Q: The target is an acyl carrier protein from Micromonosporaceae: MSQLTIADLAELLRSTTGSGERVTDYGAFAQTEFAELGYDSLALLEAASRLQREHGVTLSDLEISELHTPGELLALVQSRTVGAA

The starting antibody Fv, numbered sequentially along each chain: VH: DVQLQESGPSLVKPSQTLSLTCSVTGDSITSGIWSWIRKFPGNRLEYMGYVDDDGDTEYNPSLKSRISITRDTSKNQYYLDLNSVTTEDTATYYCANGGPRYWGQGTLVTVSA VL: DIVLTQSPATLSVTPGNSVSLSCRASQSIGSVLHWYQQKSHESPRLLIKYVQFLHSGIPSRFSGSGSGTDFTLSINSVETEDFGMYFCQQLFVDTRTFGGGTKLEIK

Computed backbone of the complex, before any changes:
């Protein structure tokens, strides 16, 4: 599988919560803390479940608890995506 | 913000158990990763292990036979027990949270006869 | 176990000059690498998460790059408060190993 992009992640987060604003500036999005974007820990845990189900990426609850921004999440997701399957 | 404070003895004899307490304020230890890290003379850092929000532990394999990390959620404290210490266990011990993002001030423990 | 090798062990620099510190992993860790600073008599502090993301409050003269096995911390225009130890850490696996450190000292 090719690498997930910040745009893919933005849509996953928005669709998971059903209430996020559409992203107009991915650079700013990547650097904004989840709390400021309106994503709480439950939203992040659900997004992690979707990443596992839909993309085969496994993130531990502990790793998720240490993330603060979408850019960090993307870096972690891409690091867990071992080449194209 | 999370604040962590180590407490315990500064001197331990060889073959004894080193026991330290980390007191946590500013967040509950039922959330996140709560770890112990030590710095040896010569400035080498070693990640010793952690207890997670479910109370499950993960230990550095080099210490796995001697280390125990436990917690008391009612006191918001977690603990390090390191059995059968030698002079090679002399180090500054830190408790820490996150990857770690937050560190305690560190406590020097000397193992000496 | 994943070994992180930092080089050089000691780096002497005149304030105002720029430096780069190396961290090399024994196997690929993607971008799951953090950088820490420790000054004398202080606890370590987090500088950079996931290779390139500055932690809150860290000056923009710090930056990071790399992926896989080769990583670099750069300090543009070193200031006197920057002297001390620098450590990389992998968080790709639960052992969360640290590198051996680079001492940044005044030339």
């Amino acid at each position: 599988m090719s690498q997930l992009t910040i745009a893919d992640l933005a849509e996953l987060l928005r669709s998971t919560t059903g209430s996020g604003e559409r992203v107009t500036d991915y650079g700013a999005f990547a650097q904004t803390e989840f709390a400021e974007l309106g994503y709480d820990s439950l939203a992040l845990l659900e997004a992690a479940s979707r990443l596992q189900r839909e993309h085969g990426v496994t993130l531990s609850d502990l790793e998720i608890s240490e993330l603060h921004t979408p850019g960090e999440l993307l870096a972690l997701v891409q690091s867990r995506t071992v080449g194209a399957a | 913000d999370v604040q962590l404070q180590e407490s315990g003895p500064s001197l331990v004899k060889p073959s004894q158990t080193l026991s330290l307490t980390c007191s946590v304020t500013g967040d509950s230890i039922t959330s996140g990763i709560w770890s112990w890290i030590r710095k040896f003379p010569g400035n080498r850092l070693e990640y010793m292990g952690y207890v997670d929000d479910d109370g499950d532990t993960e230990y550095n394999p080099s210490l796995k036979s001697r280390i125990s990390i436990t917690r008391d959620t009612s006191k918001n404290q977690y603990y390090l027990d390191l059995n059968s210490v030698t002079t090679e266990d002399t180090a500054t011990y830190y408790c820490a949270n996150g990857g770690p993002r937050y560190w305690g001030q560190g406590t020097l423990v000397t193992v000496s006869a | 176990d994943i070994v992180l090798t930092q080089s050089p062990a000691t780096l002497s620099v005149t304030p105002g000059n720029s430096v780069s510190l190396s961290c090399r992993a024994s196997q690929s860790i993607g971008s799951v690498l953090h950088w820490y600073q420790q000054k004398s008599h202080e606890s370590p502090r987090l500088l950079i998460k996931y290779v390139q993301f500055l932690h809150s409050g860290i000056p923009s003269r710090f930056s990071g790059s790399g992926s896989g096995t080769d990583f670099t911390l750069s300090i543009n225009s070193v200031e006197t408060e920057d002297f001390g130890m620098y450590f990389c850490q992998q968080l790709f696996v639960d052992t969360r190993t640290f590198g051996g450190g680079t001492k940044l000292e005044i030339k």

A: The structures are computed rather than measured, so every effect on binding is a prediction.

Q: The first round is light-chain V32I+K49G. V32 grazes target L76 and S79, while framework K49 hydrogen-bonds to target H68 and forms a salt bridge with E72. Which better describes the predicted binding, stronger or weaker than the start?

A: Far weaker, with no reliable pose. Glycine cannot supply the charge that paired with target E72, a likely cost, though V32I may contribute. The start remains the parent sequence.

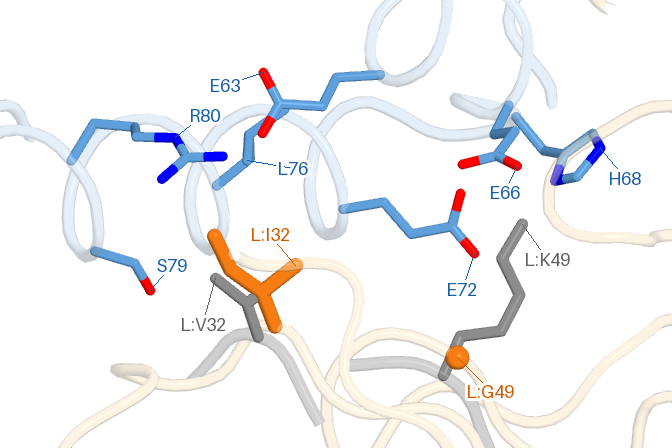
Light-chain V32I+K49G near target H68, E72, L76 and S79, with old side chains gray, new ones orange and target residues blue. Here and below, any dashes link polar atoms that lie close in one sampled model; the text counts only contacts that most of the models share.

Q: Heavy-chain G99 hydrogen-bonds through its backbone to target E66. Light-chain F92 does likewise to target R80 and rests against it. With heavy-chain G99A + light-chain F92L, would you expect a stronger or weaker binder?

A: Much weaker, and the model cannot place it confidently. Alanine may restrict a loop that needs glycine's flexibility, but the two edits cannot be separated.

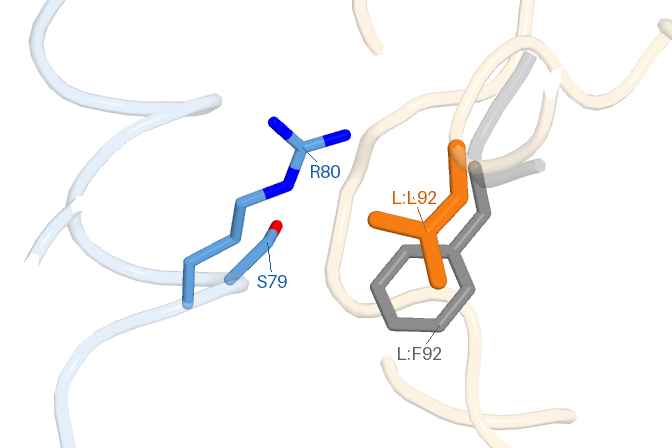
Light-chain F92L beside target S79 and R80.

Q: Next is heavy-chain G98K + light-chain Y50R. G98 brushes target E66, and Y50 lies against target L67, E72, A75 and L76. Does the target get a stronger predicted partner?

A: No, a far weaker one, without a dependable pose. Arginine probably suits that largely nonpolar patch less than a ring does, and lysine may be too long for its site.

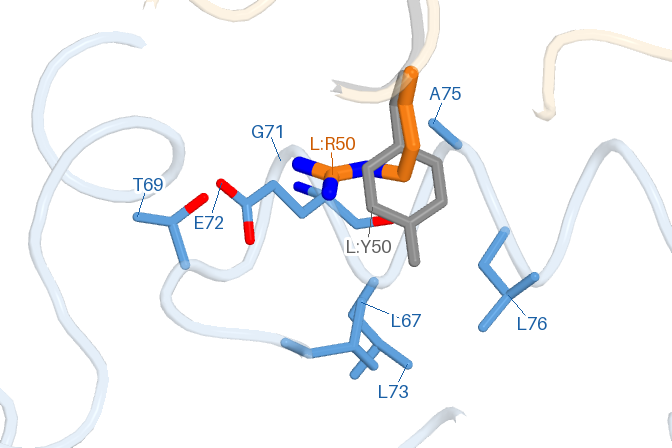
Light-chain Y50R overlaid on the parent pose, near target L67, E72, A75 and L76.

Q: Take heavy-chain I33L+G98Y. I33 sits against target L62 and E66, which G98 only skims. Is this variant modelled as stronger or weaker?

A: Far weaker, with no convincing pose. Both variants with a large residue at heavy-chain 98 fare badly, suggesting little room there, although each carries another edit.

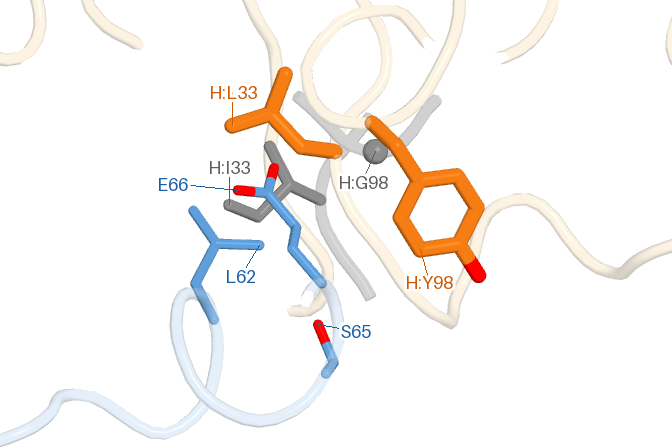
Heavy-chain I33L+G98Y near target L62, S65 and E66.

Q: Heavy-chain G32 lightly touches target S65, as light-chain G30 does target S79. What would you expect from heavy-chain G32S + light-chain G30H?

A: A much weaker binder, its placement uncertain. Such faint contacts don't explain that; either glycine may help shape its loop.

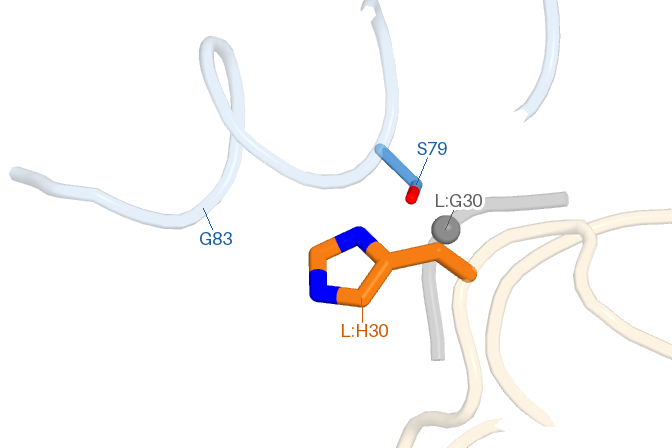
Light-chain G30H near target S79 and G83.

Q: In heavy-chain I33M + light-chain F53K, the old isoleucine meets target L62 and E66, and the phenylalanine covers target G71. Does this make a stronger partner in the predictions?

A: No, a far weaker one, and no pose is trustworthy. Both replacements are flexible chains, which may fit these surfaces less snugly.

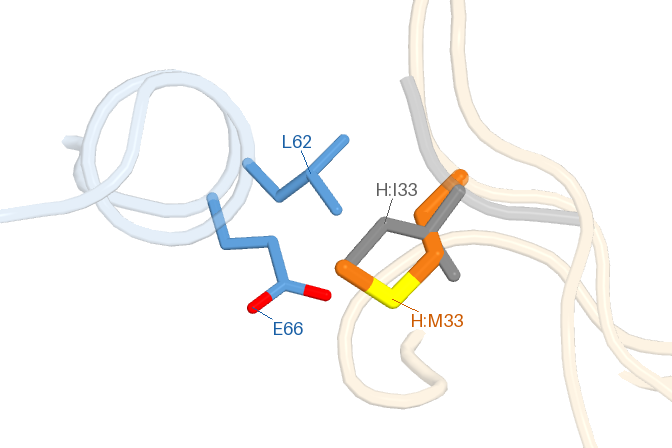
Heavy-chain I33M overlaid on the parent pose, beside target L62 and E66.

Q: Now heavy-chain I33F + light-chain L91A. I33 contacts target L62 and E66, while L91 just reaches target R80. Stronger or weaker, as computed?

A: Stronger, and this becomes the parent sequence. Heavy-chain F33 lies across target D61, L62 and S65, and light-chain A91 grazes target E63 and R80. Light-chain R96 gains packing with target L62, while light-chain F92 stops packing against target R80. The broad ring may cover the helix better, and alanine may free space, but neither edit can be credited alone.

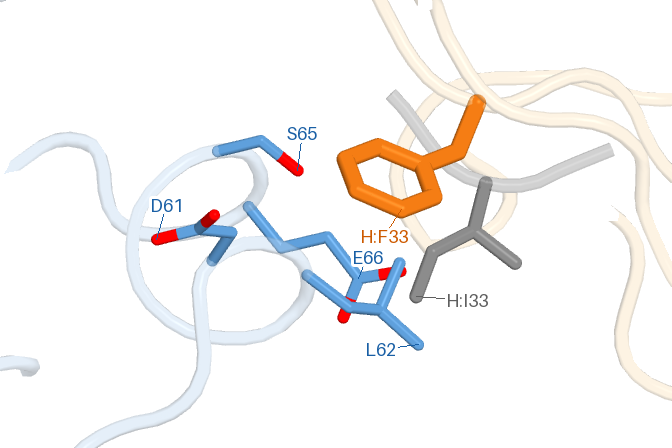
Heavy-chain I33F with target D61, L62, S65 and E66.

Q: Light-chain K49 now hydrogen-bonds to target H68 and the E66 backbone, and pairs with E72. Light-chain R96 meets target L62 and forms a salt bridge with E66. Would you expect K49R+R96P to bind more strongly or weakly?

A: Far more weakly. R49 keeps its links to target E66 and E72 but loses H68, and P96 makes no lasting contact. Losing the positive partner for E66 is probably the larger cost.

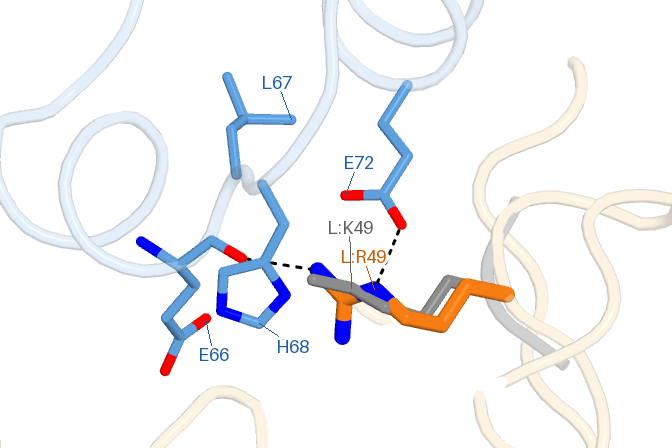
Light-chain K49R among target E66, L67, H68 and E72.

Q: Consider light-chain S31R+F53Y. The S31 backbone hydrogen-bonds to target S79, and F53 rests on target G71 and E72. Is the predicted partner any stronger?

A: No, about equivalent, so the parent sequence stays. R31 keeps the backbone bond, reaches target A75 and hydrogen-bonds to Q78, while Y53 preserves the ring's packing. Added contacts evidently need not bring a gain.

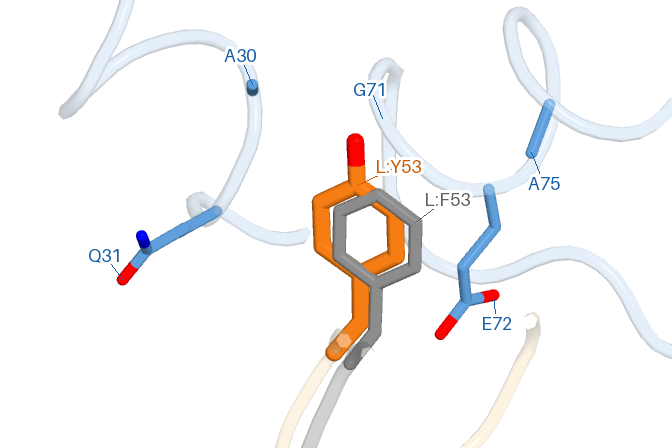
Light-chain F53Y near target G71, E72 and A75.

Q: Heavy-chain Y50 leans on target L62, and heavy-chain G99 has its backbone bond to target E66. Which way does Y50Q+G99E move predicted binding?

A: It weakens. Q50 hardly reaches target L62, and E99 lies against target E66 without the hydrogen bond. Less nonpolar cover and neighboring negative charges could both hurt.

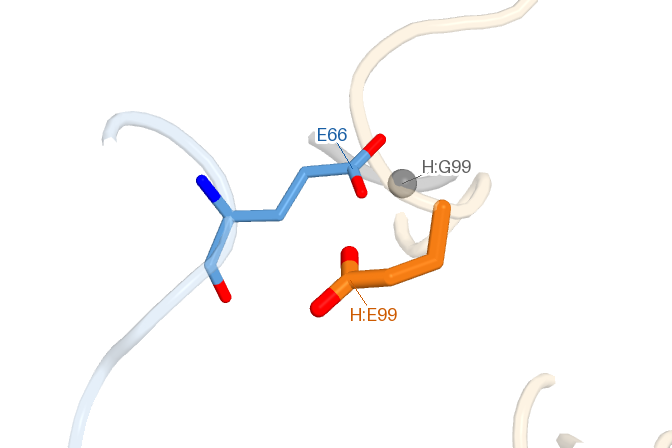
Heavy-chain G99E beside target E66.

Q: Heavy-chain R101 hydrogen-bonds to target H68, and light-chain I29 skims target S79. Would you expect heavy-chain R101T + light-chain I29E to be stronger or weaker?

A: Much weaker, with no settled pose. Threonine is probably too short to reach target H68, and glutamate may disturb a loop that isoleucine supports.

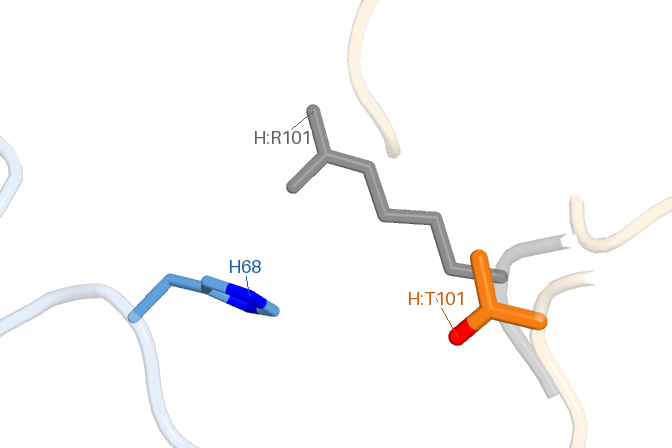
Heavy-chain R101T near target H68.

Q: Next comes heavy-chain G99S + light-chain Y50K, changing the glycine bonded to target E66 and the ring on target L67, E72, A75 and L76. A stronger modelled partner?

A: No, a far weaker one that cannot be positioned reliably. Like arginine, lysine is probably a poor substitute for the ring despite target E72 nearby, though G99S may share the blame.

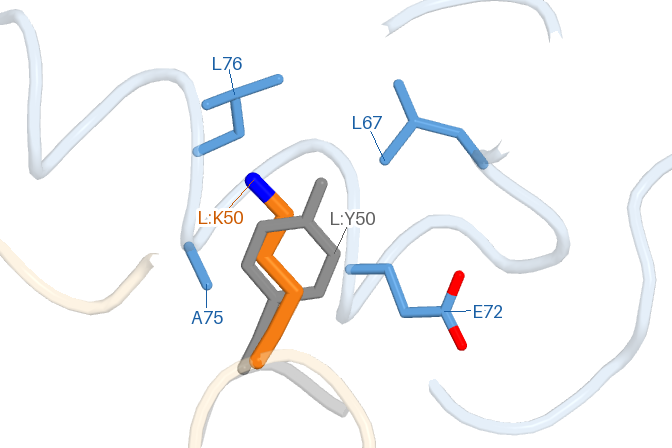
Light-chain Y50K overlaid on the parent pose, near target L67, E72, A75 and L76.

Q: In light-chain G30D+F53I, the glycine brushes target S79 and the phenylalanine covers target G71 and E72. Is the prediction stronger or weaker?

A: Weaker. D30 only grazes target S79 and R80, and I53 keeps E72 but leaves G71. Light-chain D94 gains contact with target L62, but light-chain S31 and F92 lose their backbone bonds to target S79 and R80. A flat ring may fit better over glycine, and the loops may shift.

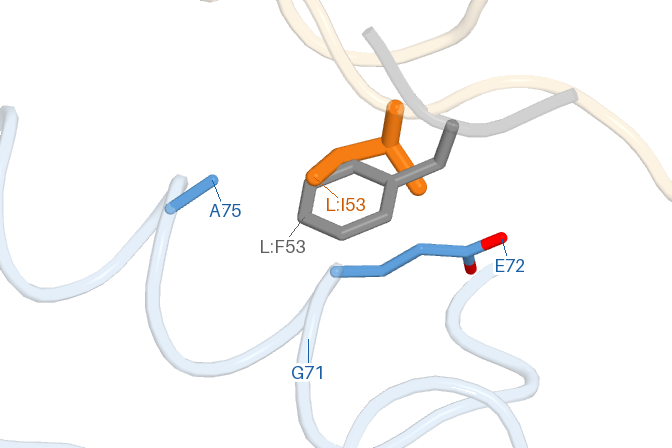
Light-chain F53I near target G71, E72 and A75.

Q: Light-chain Y50 spans target L67, E72, A75 and L76, while light-chain A91 faintly touches target E63 and R80. What would you expect of Y50R+A91F?

A: Far weaker binding, with no credible pose. Every replacement of this tyrosine accompanies a large predicted loss, pointing to a need for the ring. Phenylalanine may also crowd light-chain position 91.

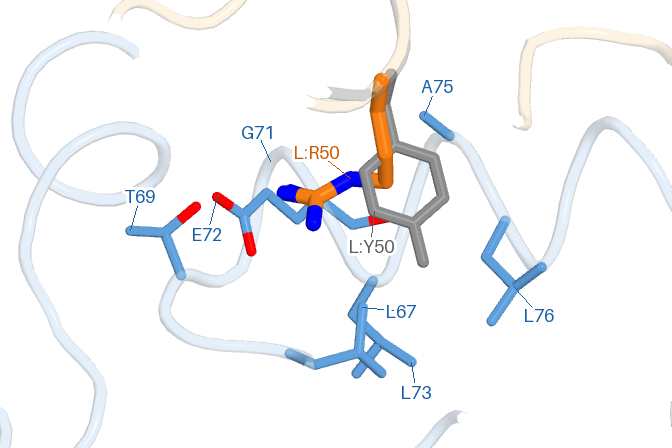
Light-chain Y50R overlaid on the parent pose, with target L67, G71, E72, A75 and L76.

Q: Heavy-chain G99P + light-chain F53D alters the backbone bonded to target E66 and the ring over target G71 and E72. Does it yield a stronger predicted partner?

A: No, a far weaker one. P99 touches target E66 but has no backbone NH to donate. D53 hydrogen-bonds to target T69, yet leaves G71 and sits against E72, where like charges probably repel.

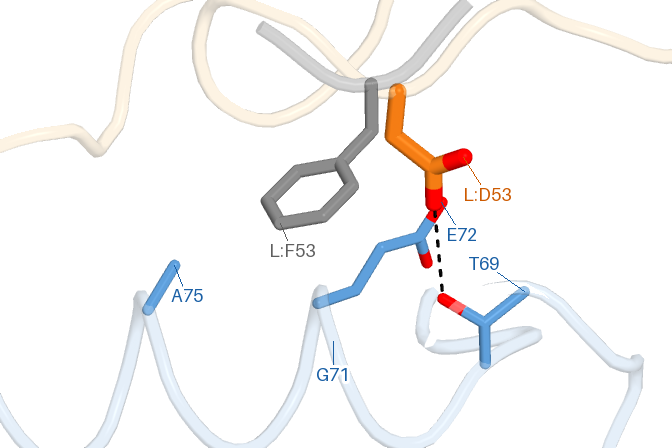
Light-chain F53D among target T69, G71, E72 and A75.

Q: Take heavy-chain G98S + light-chain V93G. G98 skims target E66, and V93 has no consistent target contact. Stronger or weaker in the model?

A: Stronger, and it becomes the parent sequence. Heavy-chain S98 nestles against target S65 and hydrogen-bonds to its backbone. The light-chain G93 backbone bonds to target E63, light-chain D94 bonds to target S60, and light-chain F92 rests on target R80 again. The backbone bonds from heavy-chain G99 to target E66 and light-chain F92 to target R80 disappear. Small residues plausibly let both loops settle closer, though their shares are unknown.

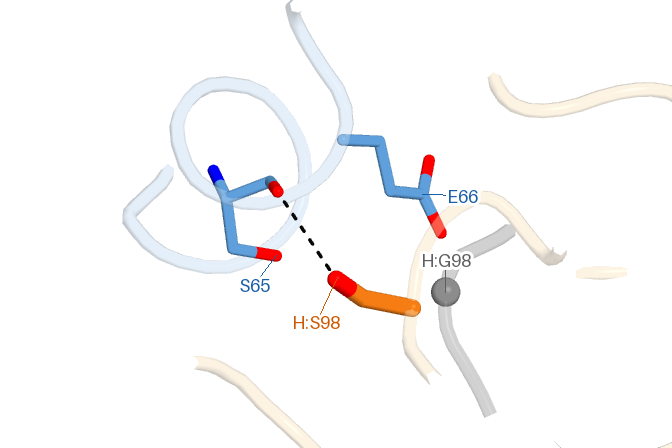
Heavy-chain G98S beside target S65 and E66.

Q: Heavy-chain P100 makes no regular target contact, and light-chain F92 lies against target R80. How would you expect heavy-chain P100G + light-chain F92E to compare?

A: Comparably, so the parent sequence stays. Light-chain E92 forms a salt bridge with target R80. Heavy-chain G100 still makes no lasting contact, and heavy-chain S98 loses its hold on target S65. A gain and a loss may cancel.

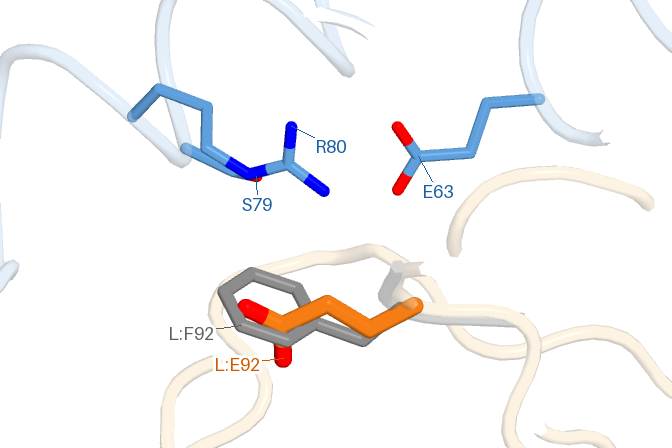
Light-chain F92E near target E63, S79 and R80.

Q: Heavy-chain S98 holds target S65, and the light-chain G93 backbone bonds to target E63. Does heavy-chain S98T + light-chain G93T give a stronger computed partner?

A: No, a weaker one. T98 contacts target E66 instead of S65, and T93 loses its bond. The backbone bonds of heavy-chain G99 and light-chain F92 return, but heavy-chain R101 loses target H68 and a salt bridge with target E33. Threonine's branching may be too bulky at either site.

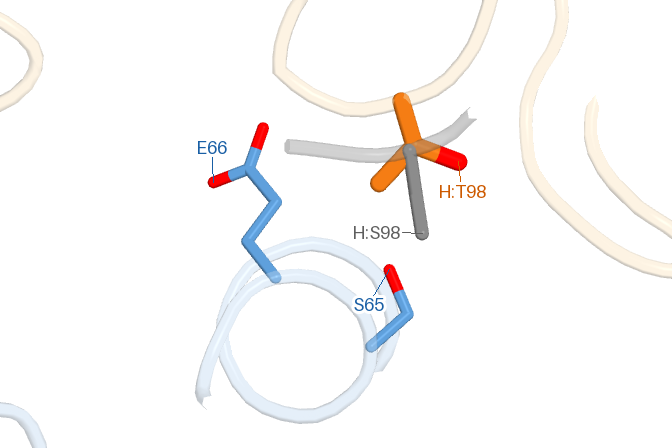
Heavy-chain S98T beside target S65 and E66.

Q: Which design is best overall?

A: The one carrying heavy-chain I33F+G98S and light-chain L91A+V93G. It is predicted to bind far better than the start, with a confidently modelled interface.

Its sequence: VH: DVQLQESGPSLVKPSQTLSLTCSVTGDSITSGFWSWIRKFPGNRLEYMGYVDDDGDTEYNPSLKSRISITRDTSKNQYYLDLNSVTTEDTATYYCANSGPRYWGQGTLVTVSA VL: DIVLTQSPATLSVTPGNSVSLSCRASQSIGSVLHWYQQKSHESPRLLIKYVQFLHSGIPSRFSGSGSGTDFTLSINSVETEDFGMYFCQQAFGDTRTFGGGTKLEIK

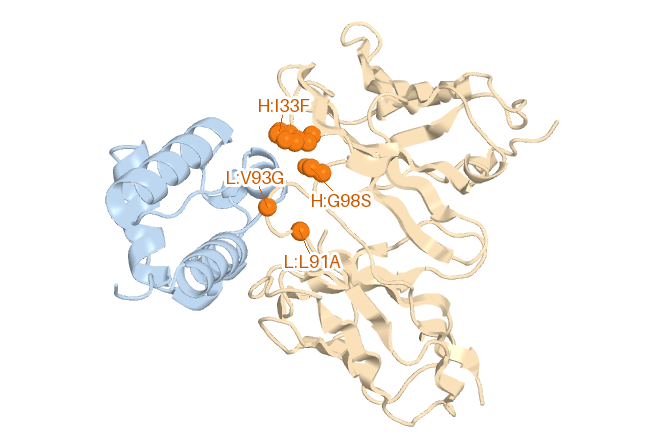
The final complex, with the target pale blue, the binder pale orange and side chains that differ from the start as orange spheres.

Q: What does this target want from a binder?

A: The predictions favor aromatic rings on its helices: heavy-chain F33 and Y50 around target L62, light-chain Y50 on target L67, E72 and A75, and phenylalanine or tyrosine at light-chain 53 over target G71. They favor positive side chains facing its glutamates, with light-chain K49 at target E72, light-chain R96 at target E66 and heavy-chain R101 at target E33 and H68. Target R80 appears to accept phenylalanine or glutamate at light-chain 92.

They also favor small loop residues: serine at heavy-chain 98 and glycine at light-chain 93 for hydrogen bonds to target S65 and E63, alanine at light-chain 91, and glycine at heavy-chain 99. They disfavor bulk at these sites, charged replacements for light-chain Y50, and acidic side chains beside target E66 or E72. Because the edits come in pairs, each single-position preference remains an inference.